# Shaping a nanobody against glutaredoxin

The starting design is a 123-residue nanobody directed at a glutaredoxin from Aerococcaceae. All structures and binding outcomes here are computed predictions, and none has been tested by experiment.

Target sequence: MKAILYYSDKCPDTPPFVEALKAQNIDYDSINIMASMKNLKEFLALRDQKEAFLPIKAAHQAGVPVLKWGDQFIFDLEELSDL

Starting nanobody: QVQLVESGGGLVQPGGSLRLSCAASGRDIGNLNLNWVRQPPGKGLEWVSGILGRNGTPVYADSVEGRFTIIRDNDKKMVYLQMTSLKTEDTAVYYCAKDISSLRRRLQSGSSEGQGTQVTVSS

Modelled complex:
Amino acid sequence: MKAILYYSDKCPDTPPFVEALKAQNIDYDSINIMASMKNLKEFLALRDQKEAFLPIKAAHQAGVPVLKWGDQFIFDLEELSDL
Amino acid sequence: QVQLVESGGGLVQPGGSLRLSCAASGRDIGNLNLNWVRQPPGKGLEWVSGILGRNGTPVYADSVEGRFTIIRDNDKKMVYLQMTSLKTEDTAVYYCAKDISSLRRRLQSGSSEGQGTQVTVSS
Repeated sequence: MKAILYYSDKCPDTPPFVEALKAQNIDYDSINIMASMKNLKEFLALRDQKEAFLPIKAAHQAGVPVLKWGDQFIFDLEELSDL
Repeated sequence: QVQLVESGGGLVQPGGSLRLSCAASGRDIGNLNLNWVRQPPGKGLEWVSGILGRNGTPVYADSVEGRFTIIRDNDKKMVYLQMTSLKTEDTAVYYCAKDISSLRRRLQSGSSEGQGTQVTVSS
């Protein structure tokens, strides 16, 4: 099962998140939500549908970077070490 | 590698108050997103409240905003849910979890850890 990183190249949290992914040797595809409307709409569909984003939306956060791994959504760097 | 254990549930009358506790072990929770999630009888999981990030930003579902307060104490590794103006529809098992998806997996695995705490609001 291949993980998907949704990120913004404008977000300062992205570089340390990517470093943590590399340290864990996690195989993933990347989707830059700023690269196209298609990418943005794909991310927004997840953000609007998935229960994992309920607190994120309540806090008025964008919700990136986030690693989608099956049904898991991992927002925090320290959670990556638990994989 | 964080273990979360809920307590503080009980039987209360409508309009009553109760404070739930979530004890964390294993690591510092100061930058961890933590959430209260409840399961009403015969229903699925419902997100209730969260405390997000290092700044500890509290967030609430519409159904509990103004009545419930989430509090994090990093020194004691505790998260609390202060509940007031309780209603019968608040009756549920309450869980403390990193997120609703991780809780769902925990419950499906049959783990004895974090079995939740029962809140019953009844006349």

Numbering is sequential along each chain, not an antibody scheme. Residues belong to the binder unless marked as the target's.

The nanobody sits across two helical patches. On one, W47, L52 and V59 cover the nonpolar target residues L54, P55, A58 and A59, while I100 and R104 meet target E51. On the other, R27 and N31 engage target E78, and K98 pairs with target D82. R105 rests against target Q72, on a strand.

Each design mutates the best one so far, the incumbent.

## 1. R27->K, N31->L, D99->N, I100->Y

R27 forms a salt bridge and N31 a hydrogen bond with target E78; D99 grazes target F73, and I100 lies against target E51. Swapping in these mutations is predicted to leave a much weaker binder.

No reliable binding pose emerges. Disturbed polar contacts or the bulky tyrosine could be responsible, but their effects cannot be separated.

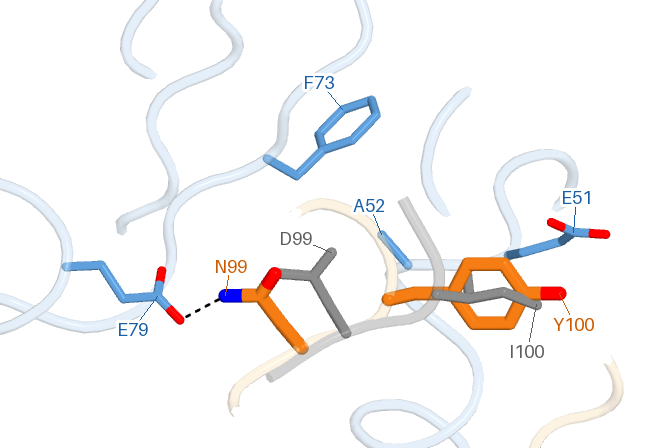
I100->Y and D99->N near target E51, A52, F73 and E79, with old side chains gray, new ones orange and target residues blue. Only one of the repeated predictions is pictured each time, with dashes for its possible hydrogen bonds; the discussion ignores those that don't recur across predictions.

## 2. I100->V, R105->S, L107->G

I100 contacts target E51 and R105 target Q72, while L107 has no steady partner. This variant loses predicted affinity.

The nanobody cannot be placed with confidence. Every mutation shortens a side chain, which may remove useful packing.

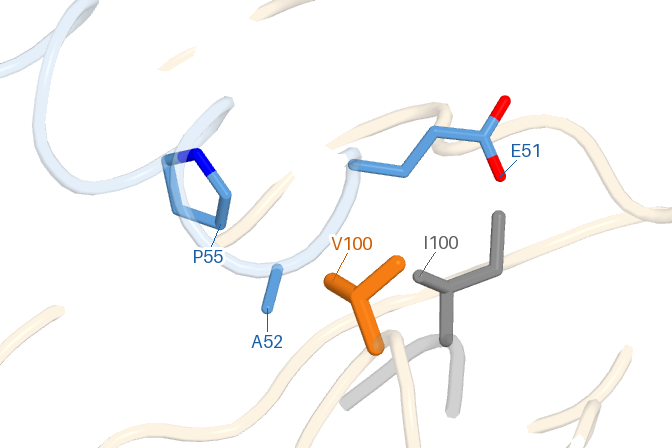
I100->V near target E51, A52 and P55.

## 3. N31->G, P58->Q, S111->G

N31 hydrogen-bonds to target E78; P58 and S111 make no lasting contact. Against the target, this form is predicted to perform better than the incumbent, and replaces it.

G31 only brushes target D76 and E78, but R54 gains a salt bridge to that glutamate. Glycine may make room for the charged pair, although the other mutations could contribute.

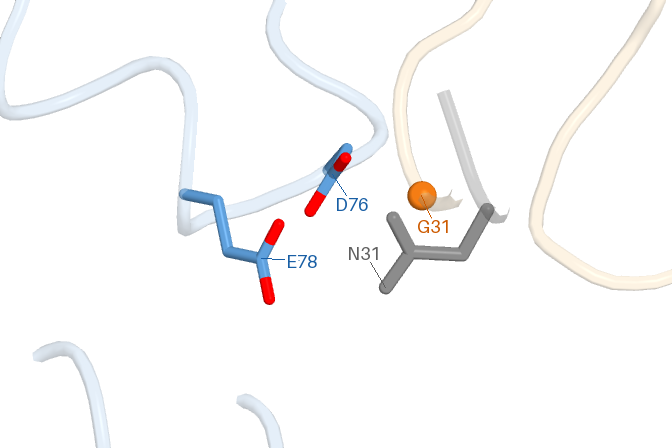
N31->G beside target D76 and E78.

## 4. D28->S, L52->V, S102->L, R106->S

D28 lies near target E78, and L52 rests on target P55; S102 and R106 lack steady partners. At a quick pass, the mutations seem to help predicted binding, and all carry forward.

S28 hydrogen-bonds to target E78, plausibly relieving repulsion between like charges. V52 fits against target P55 and I56, and N35 also meets that proline. R27 pairs with target D76, R54 switches from target E78 to D13, and W47 leaves target P55 and A58. The shorter valine may let the nanobody settle differently.

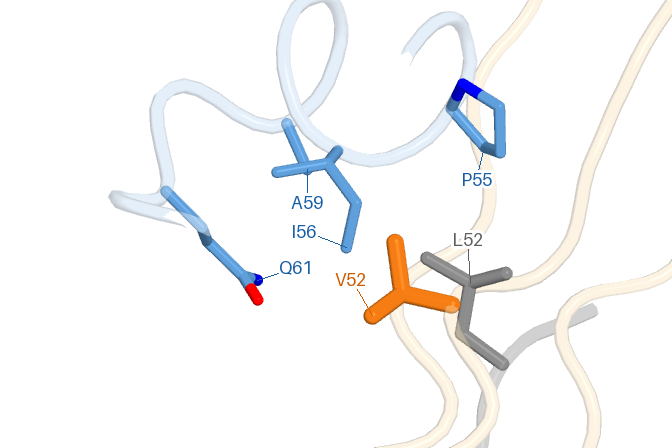
L52->V among target P55, I56, A59 and Q61.

## 5. S28->D, G30->S, V52->L

S28 hydrogen-bonds to target E78, V52 contacts target P55 and I56, and G30 has no regular partner. These swaps are expected to leave a far weaker binder.

D28 returns a negative charge beside target E78, which S30 scarcely reaches. L52 makes only glancing contacts, and R27 loses target D76. Repulsion and looser packing probably both matter.

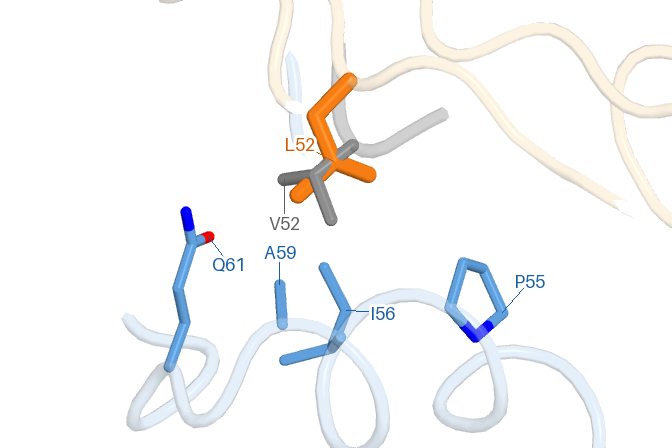
V52->L among target P55, I56, A59 and Q61.

## 6. G31->S, N33->S, T57->Y

G31 grazes target D76, and N33 skims target A52, P55, I56 and F75. T57 packs against target A59 and hydrogen-bonds to target Q61. The variant suffers a large loss of predicted affinity.

S31 and S33 gain hydrogen bonds to target E78 and D76 respectively, but S28 and R27 lose those partners. Y57 hardly reaches target Q61. The new bonds appear to displace existing ones.

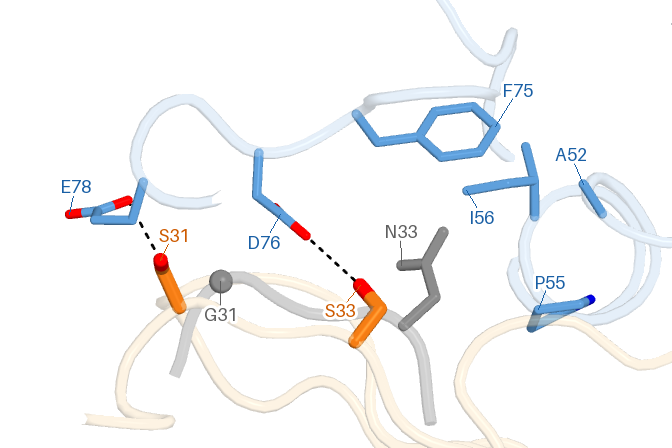
N33->S and G31->S near target A52, P55, I56, F75, D76 and E78.

## 7. V52->L, I100->V, L103->I, R105->S

V52 contacts target P55 and I56, I100 contacts target E51 and L54, and R105 pairs with target D71. L103 has no steady partner. In the prediction, this form performs worse than the incumbent.

L52 and V100 keep their neighbors, but S105 cannot replace the salt bridge, and N55 and T57 lose contacts with target Q61 and A59. Those losses may explain the decline.

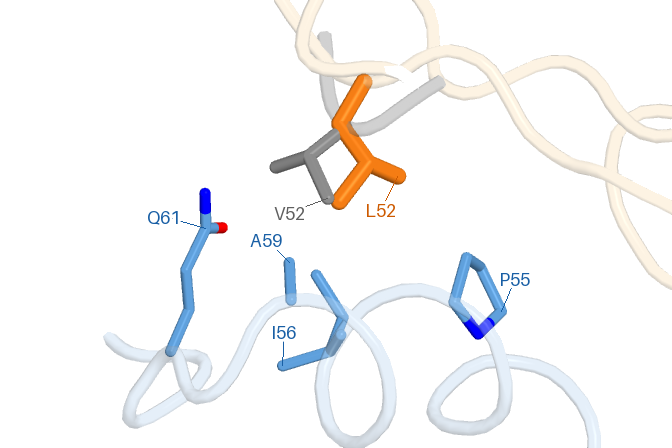
V52->L beside target P55, I56, A59 and Q61.

## 8. G50->N, K98->L, R104->I

G50 brushes target P55, while K98 and R104 form salt bridges with target E79 and E51. On a quick reading, these mutations seem to hurt predicted binding badly.

There is no dependable pose to inspect. Hydrophobic side chains cannot compensate the target's carboxylates, so lost charge pairing is a reasonable suspect.

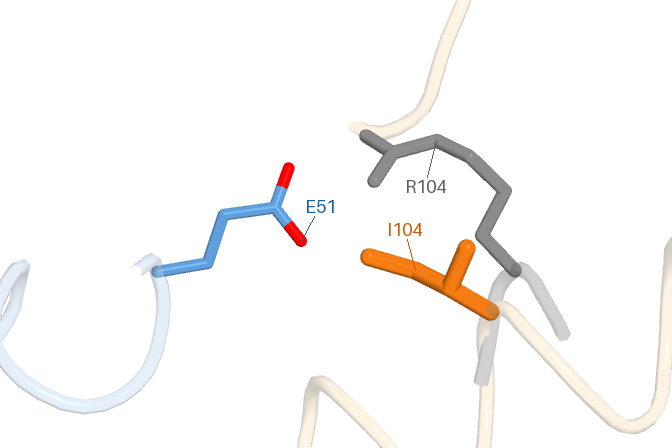
R104->I beside target E51.

## 9. V52->L, N55->E, L102->S

V52 sits on target P55 and I56, N55 hydrogen-bonds to target Q61, and L102 lacks a stable contact. Making these swaps is predicted to weaken binding greatly.

L52 retains the packing, but E55 finds no partner, and R27 and R54 lose their bridges to target D76 and D13. Added negative charge may suit this acidic surface poorly.

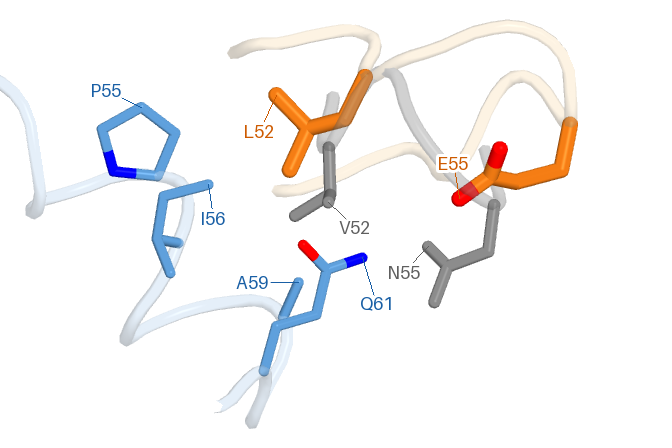
V52->L and N55->E near target P55, I56, A59 and Q61.

## 10. G31->N, V52->L, N55->G, R104->L

G31 grazes target D76, V52 contacts target P55 and I56, N55 bonds to target Q61, and R104 pairs with target E51. The variant's computed affinity falls sharply.

N31 regains its hydrogen bond to target E78, but L52 packs only against the proline, G55 has no partner, and L104 merely skims target E51. The salt bridges lost from R104 and R27 probably outweigh the gain.

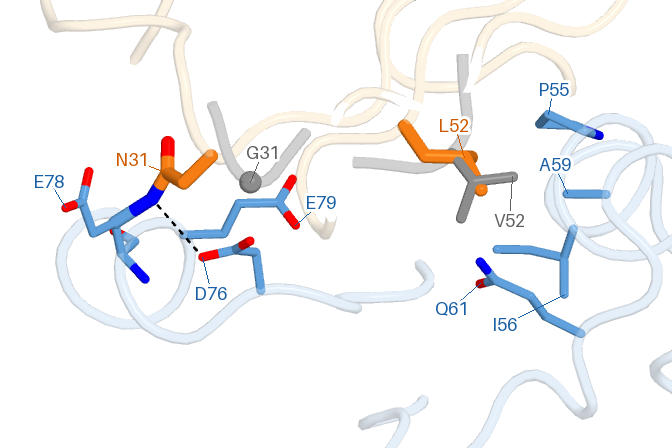
V52->L and G31->N near target P55, I56, D76 and E78.

## 11. R27->L, S28->G, N35->R

R27 pairs with target D76 and lies against target E79; S28 bonds to target E78, and N35 contacts target P55. Against the target, this form is expected to perform far worse than the incumbent.

Its placement is uncertain. It removes side chains serving the acidic patch, and a long arginine may crowd the proline.

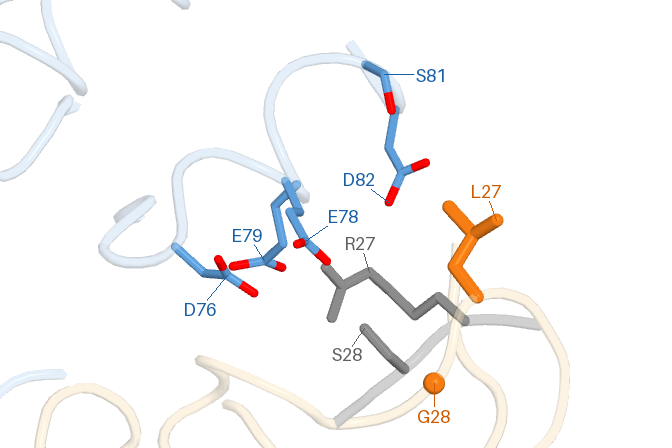
R27->L and S28->G, laid onto the incumbent's pose, near target D76, E78, E79, S81 and D82.

## 12. G31->H, N35->F, D99->V

G31 lightly touches target D76, while N35 and D99 rest on target P55 and A52. A quick look at the prediction suggests that binding suffers severely.

No convincing pose results. The rings at 31 and 35 may be too bulky, but there are no contacts to confirm this.

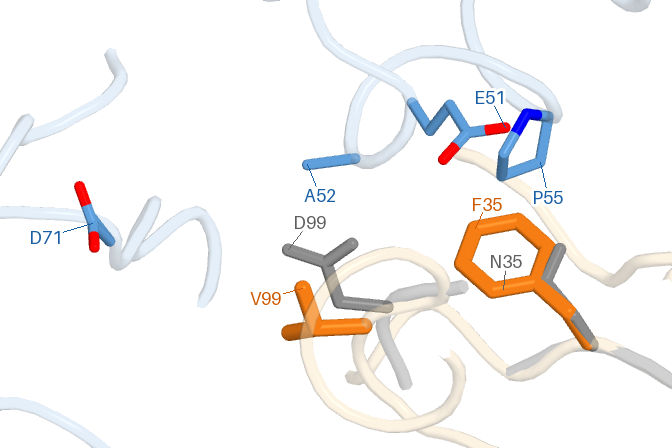
D99->V and N35->F, laid onto the incumbent's pose, near target E51, A52, P55 and D71.

## 13. N33->I, D99->Y, S101->K

N33 skims target A52, P55, I56 and F75; D99 contacts target A52, and S101 hydrogen-bonds to target E51. Swapping in this set is predicted to give a much weaker binder.

I33 packs against target P55, I56 and F75, and K101 pairs with target D71, but Y99 makes only marginal contacts. R27 loses target D76, and V52 loses target I56. The gains seem to come at the expense of the existing fit.

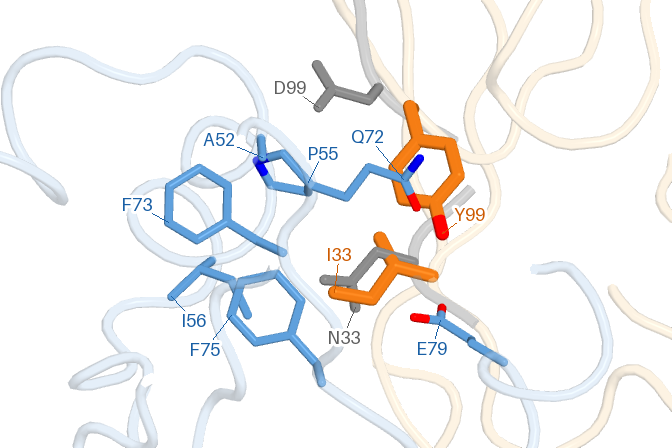
N33->I and D99->Y near target A52, P55, I56, Q72, F73, F75 and E79.

## 14. N33->S, N35->D, V52->I

N33 loosely borders target P55 and I56, where V52 packs, and N35 also contacts that proline. This variant loses a great deal of predicted affinity.

The pose shifts. S33 hydrogen-bonds to target E79 and I52 keeps the packing, but D35 only grazes the proline. R27, S28 and R54 lose target D76, E78 and D13 respectively, which likely accounts for much of the cost.

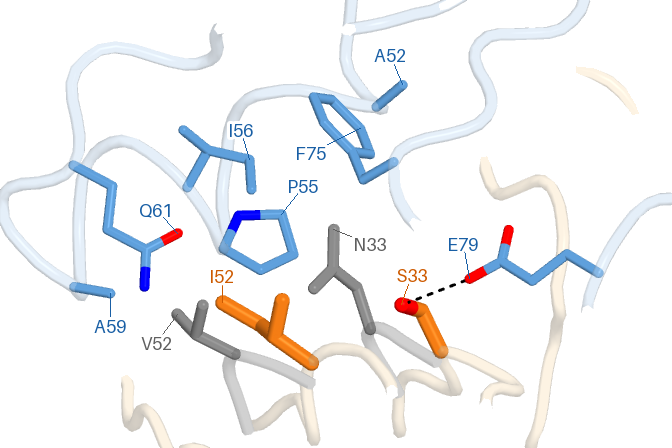
V52->I and N33->S near target P55, I56, F75 and E79.

## 15. N55->R, I100->L, Q108->E

N55 hydrogen-bonds to target Q61, I100 contacts target E51 and L54, and Q108 has no steady partner. This form is predicted to outperform the incumbent, and takes its place.

Neither R55 nor E108 holds a target contact, and L100 packs only against target E51. However, R54 trades target D13 for salt bridges with target D76 and E78. W47 regains target P55, while N35 and V52 lose some packing. The mutated residues' own contacts do not explain the gain; the repositioned R54 might.

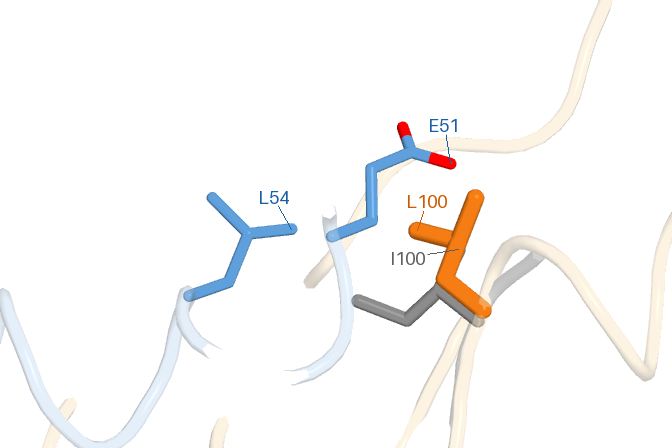
I100->L beside target E51 and L54.

## 16. S28->N, L32->S, L100->I, R105->T

S28 bonds to target E78, L32 and L100 rest on target E79 and E51, and R105 pairs with target D71. At a quick pass, the mutations seem to hurt modelled binding.

S32 hydrogen-bonds to target E79 and I100 recovers target L54, but N28 and T105 have no lasting partners. Their lost polar interactions are the likelier cause.

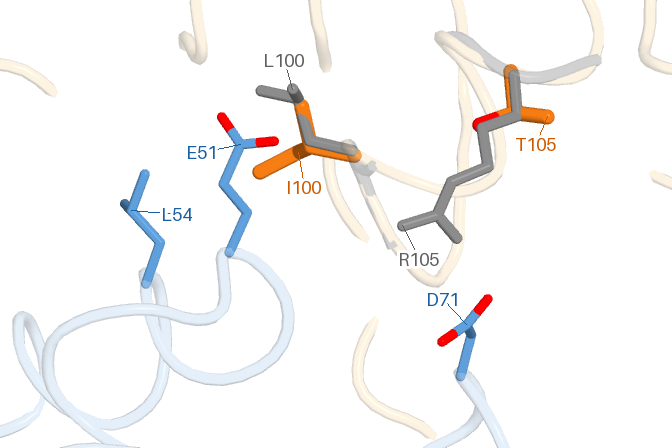
L100->I and R105->T near target E51, L54 and D71.

## 17. N35->R, D99->S, L100->Q

N35 grazes target P55, while D99 and L100 lie against target A52 and E51. These substitutions are expected to leave a far weaker binder.

As with the earlier design containing R35, no trustworthy pose appears. Arginine may fit poorly here, although neither design tests it alone.

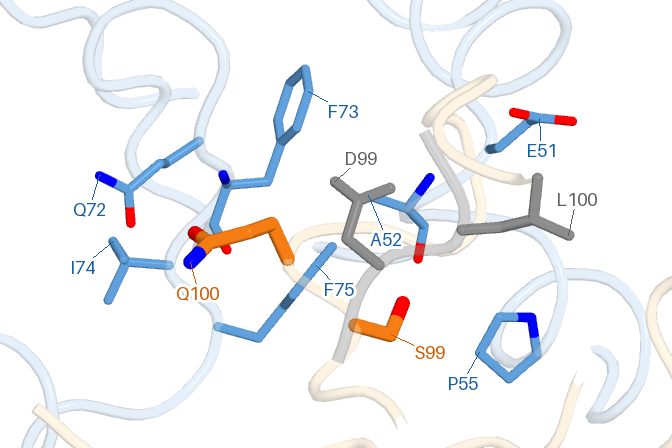
D99->S and L100->Q, laid onto the incumbent's pose, near target E51, A52, P55 and Q72 through F75.

## 18. R27->G, N35->S, V59->A

R27 lies along target E78 and E79, bonds to the former's backbone and pairs with target D82. N35 brushes target P55, and V59 covers target P55, A58 and A59. The variant loses predicted affinity.

G27 has no steady contact, S35 remains marginal, and the binder's new alanine loses the proline. Extra packing by N33, W47 and V52 apparently fails to compensate.

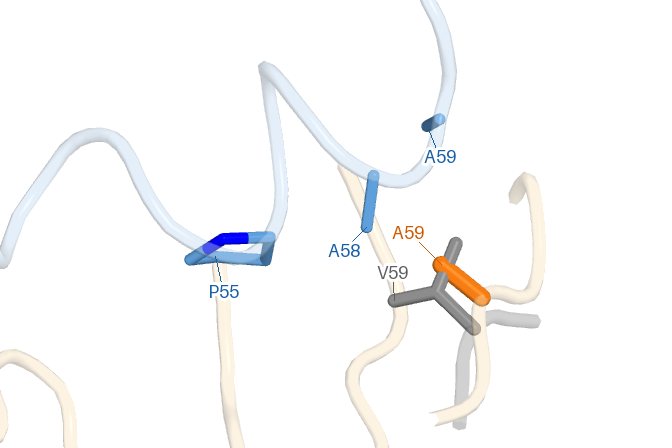
V59->A beside target P55, A58 and A59.

## What this target wants from a binder

The best overall is design 15, with a confidently modelled interface and far better predicted binding than the start. It accumulates the mutations of designs 3, 4 and 15.

Final nanobody: QVQLVESGGGLVQPGGSLRLSCAASGRSIGGLNLNWVRQPPGKGLEWVSGIVGRRGTQVYADSVEGRFTIIRDNDKKMVYLQMTSLKTEDTAVYYCAKDLSLLRRSLESGGSEGQGTQVTVSS

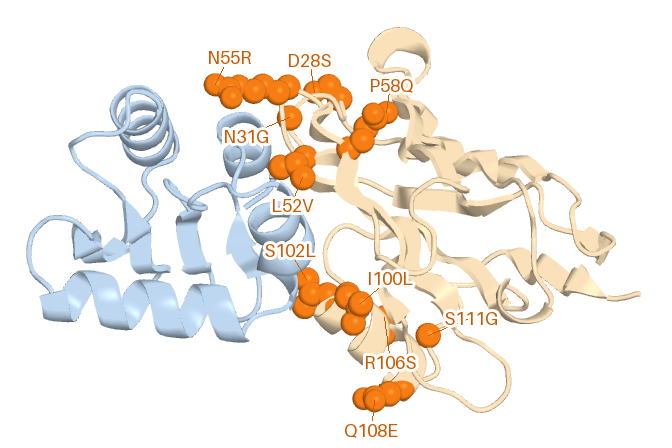
The final complex, with the target pale blue, the binder pale orange and side chains that differ from the start as orange spheres.

The predictions favor positive side chains facing the target's acids: R27 with target D82, R54 with target D76 and E78, K98 with target E79, R104 with target E51, and R105 with target D71. Around these they favor small, uncharged residues, with glycine at 31 and serines at 28 and 101 hydrogen-bonding to target E78 and E51.

For the nonpolar target patch around L54, P55, A58 and A59, they favor W47 alongside compact V52, T57 and V59. L32, D99 and L100 add packing against target E79, A52 and E51 respectively.

They disfavor removing the paired basic residues, placing acids at 28 or 55, and enlarging positions 31, 35 or 52. Because every mutation arrives with others, these preferences remain inferences. Across the series, a new contact often accompanies weaker predicted binding when established salt bridges disappear in the same design.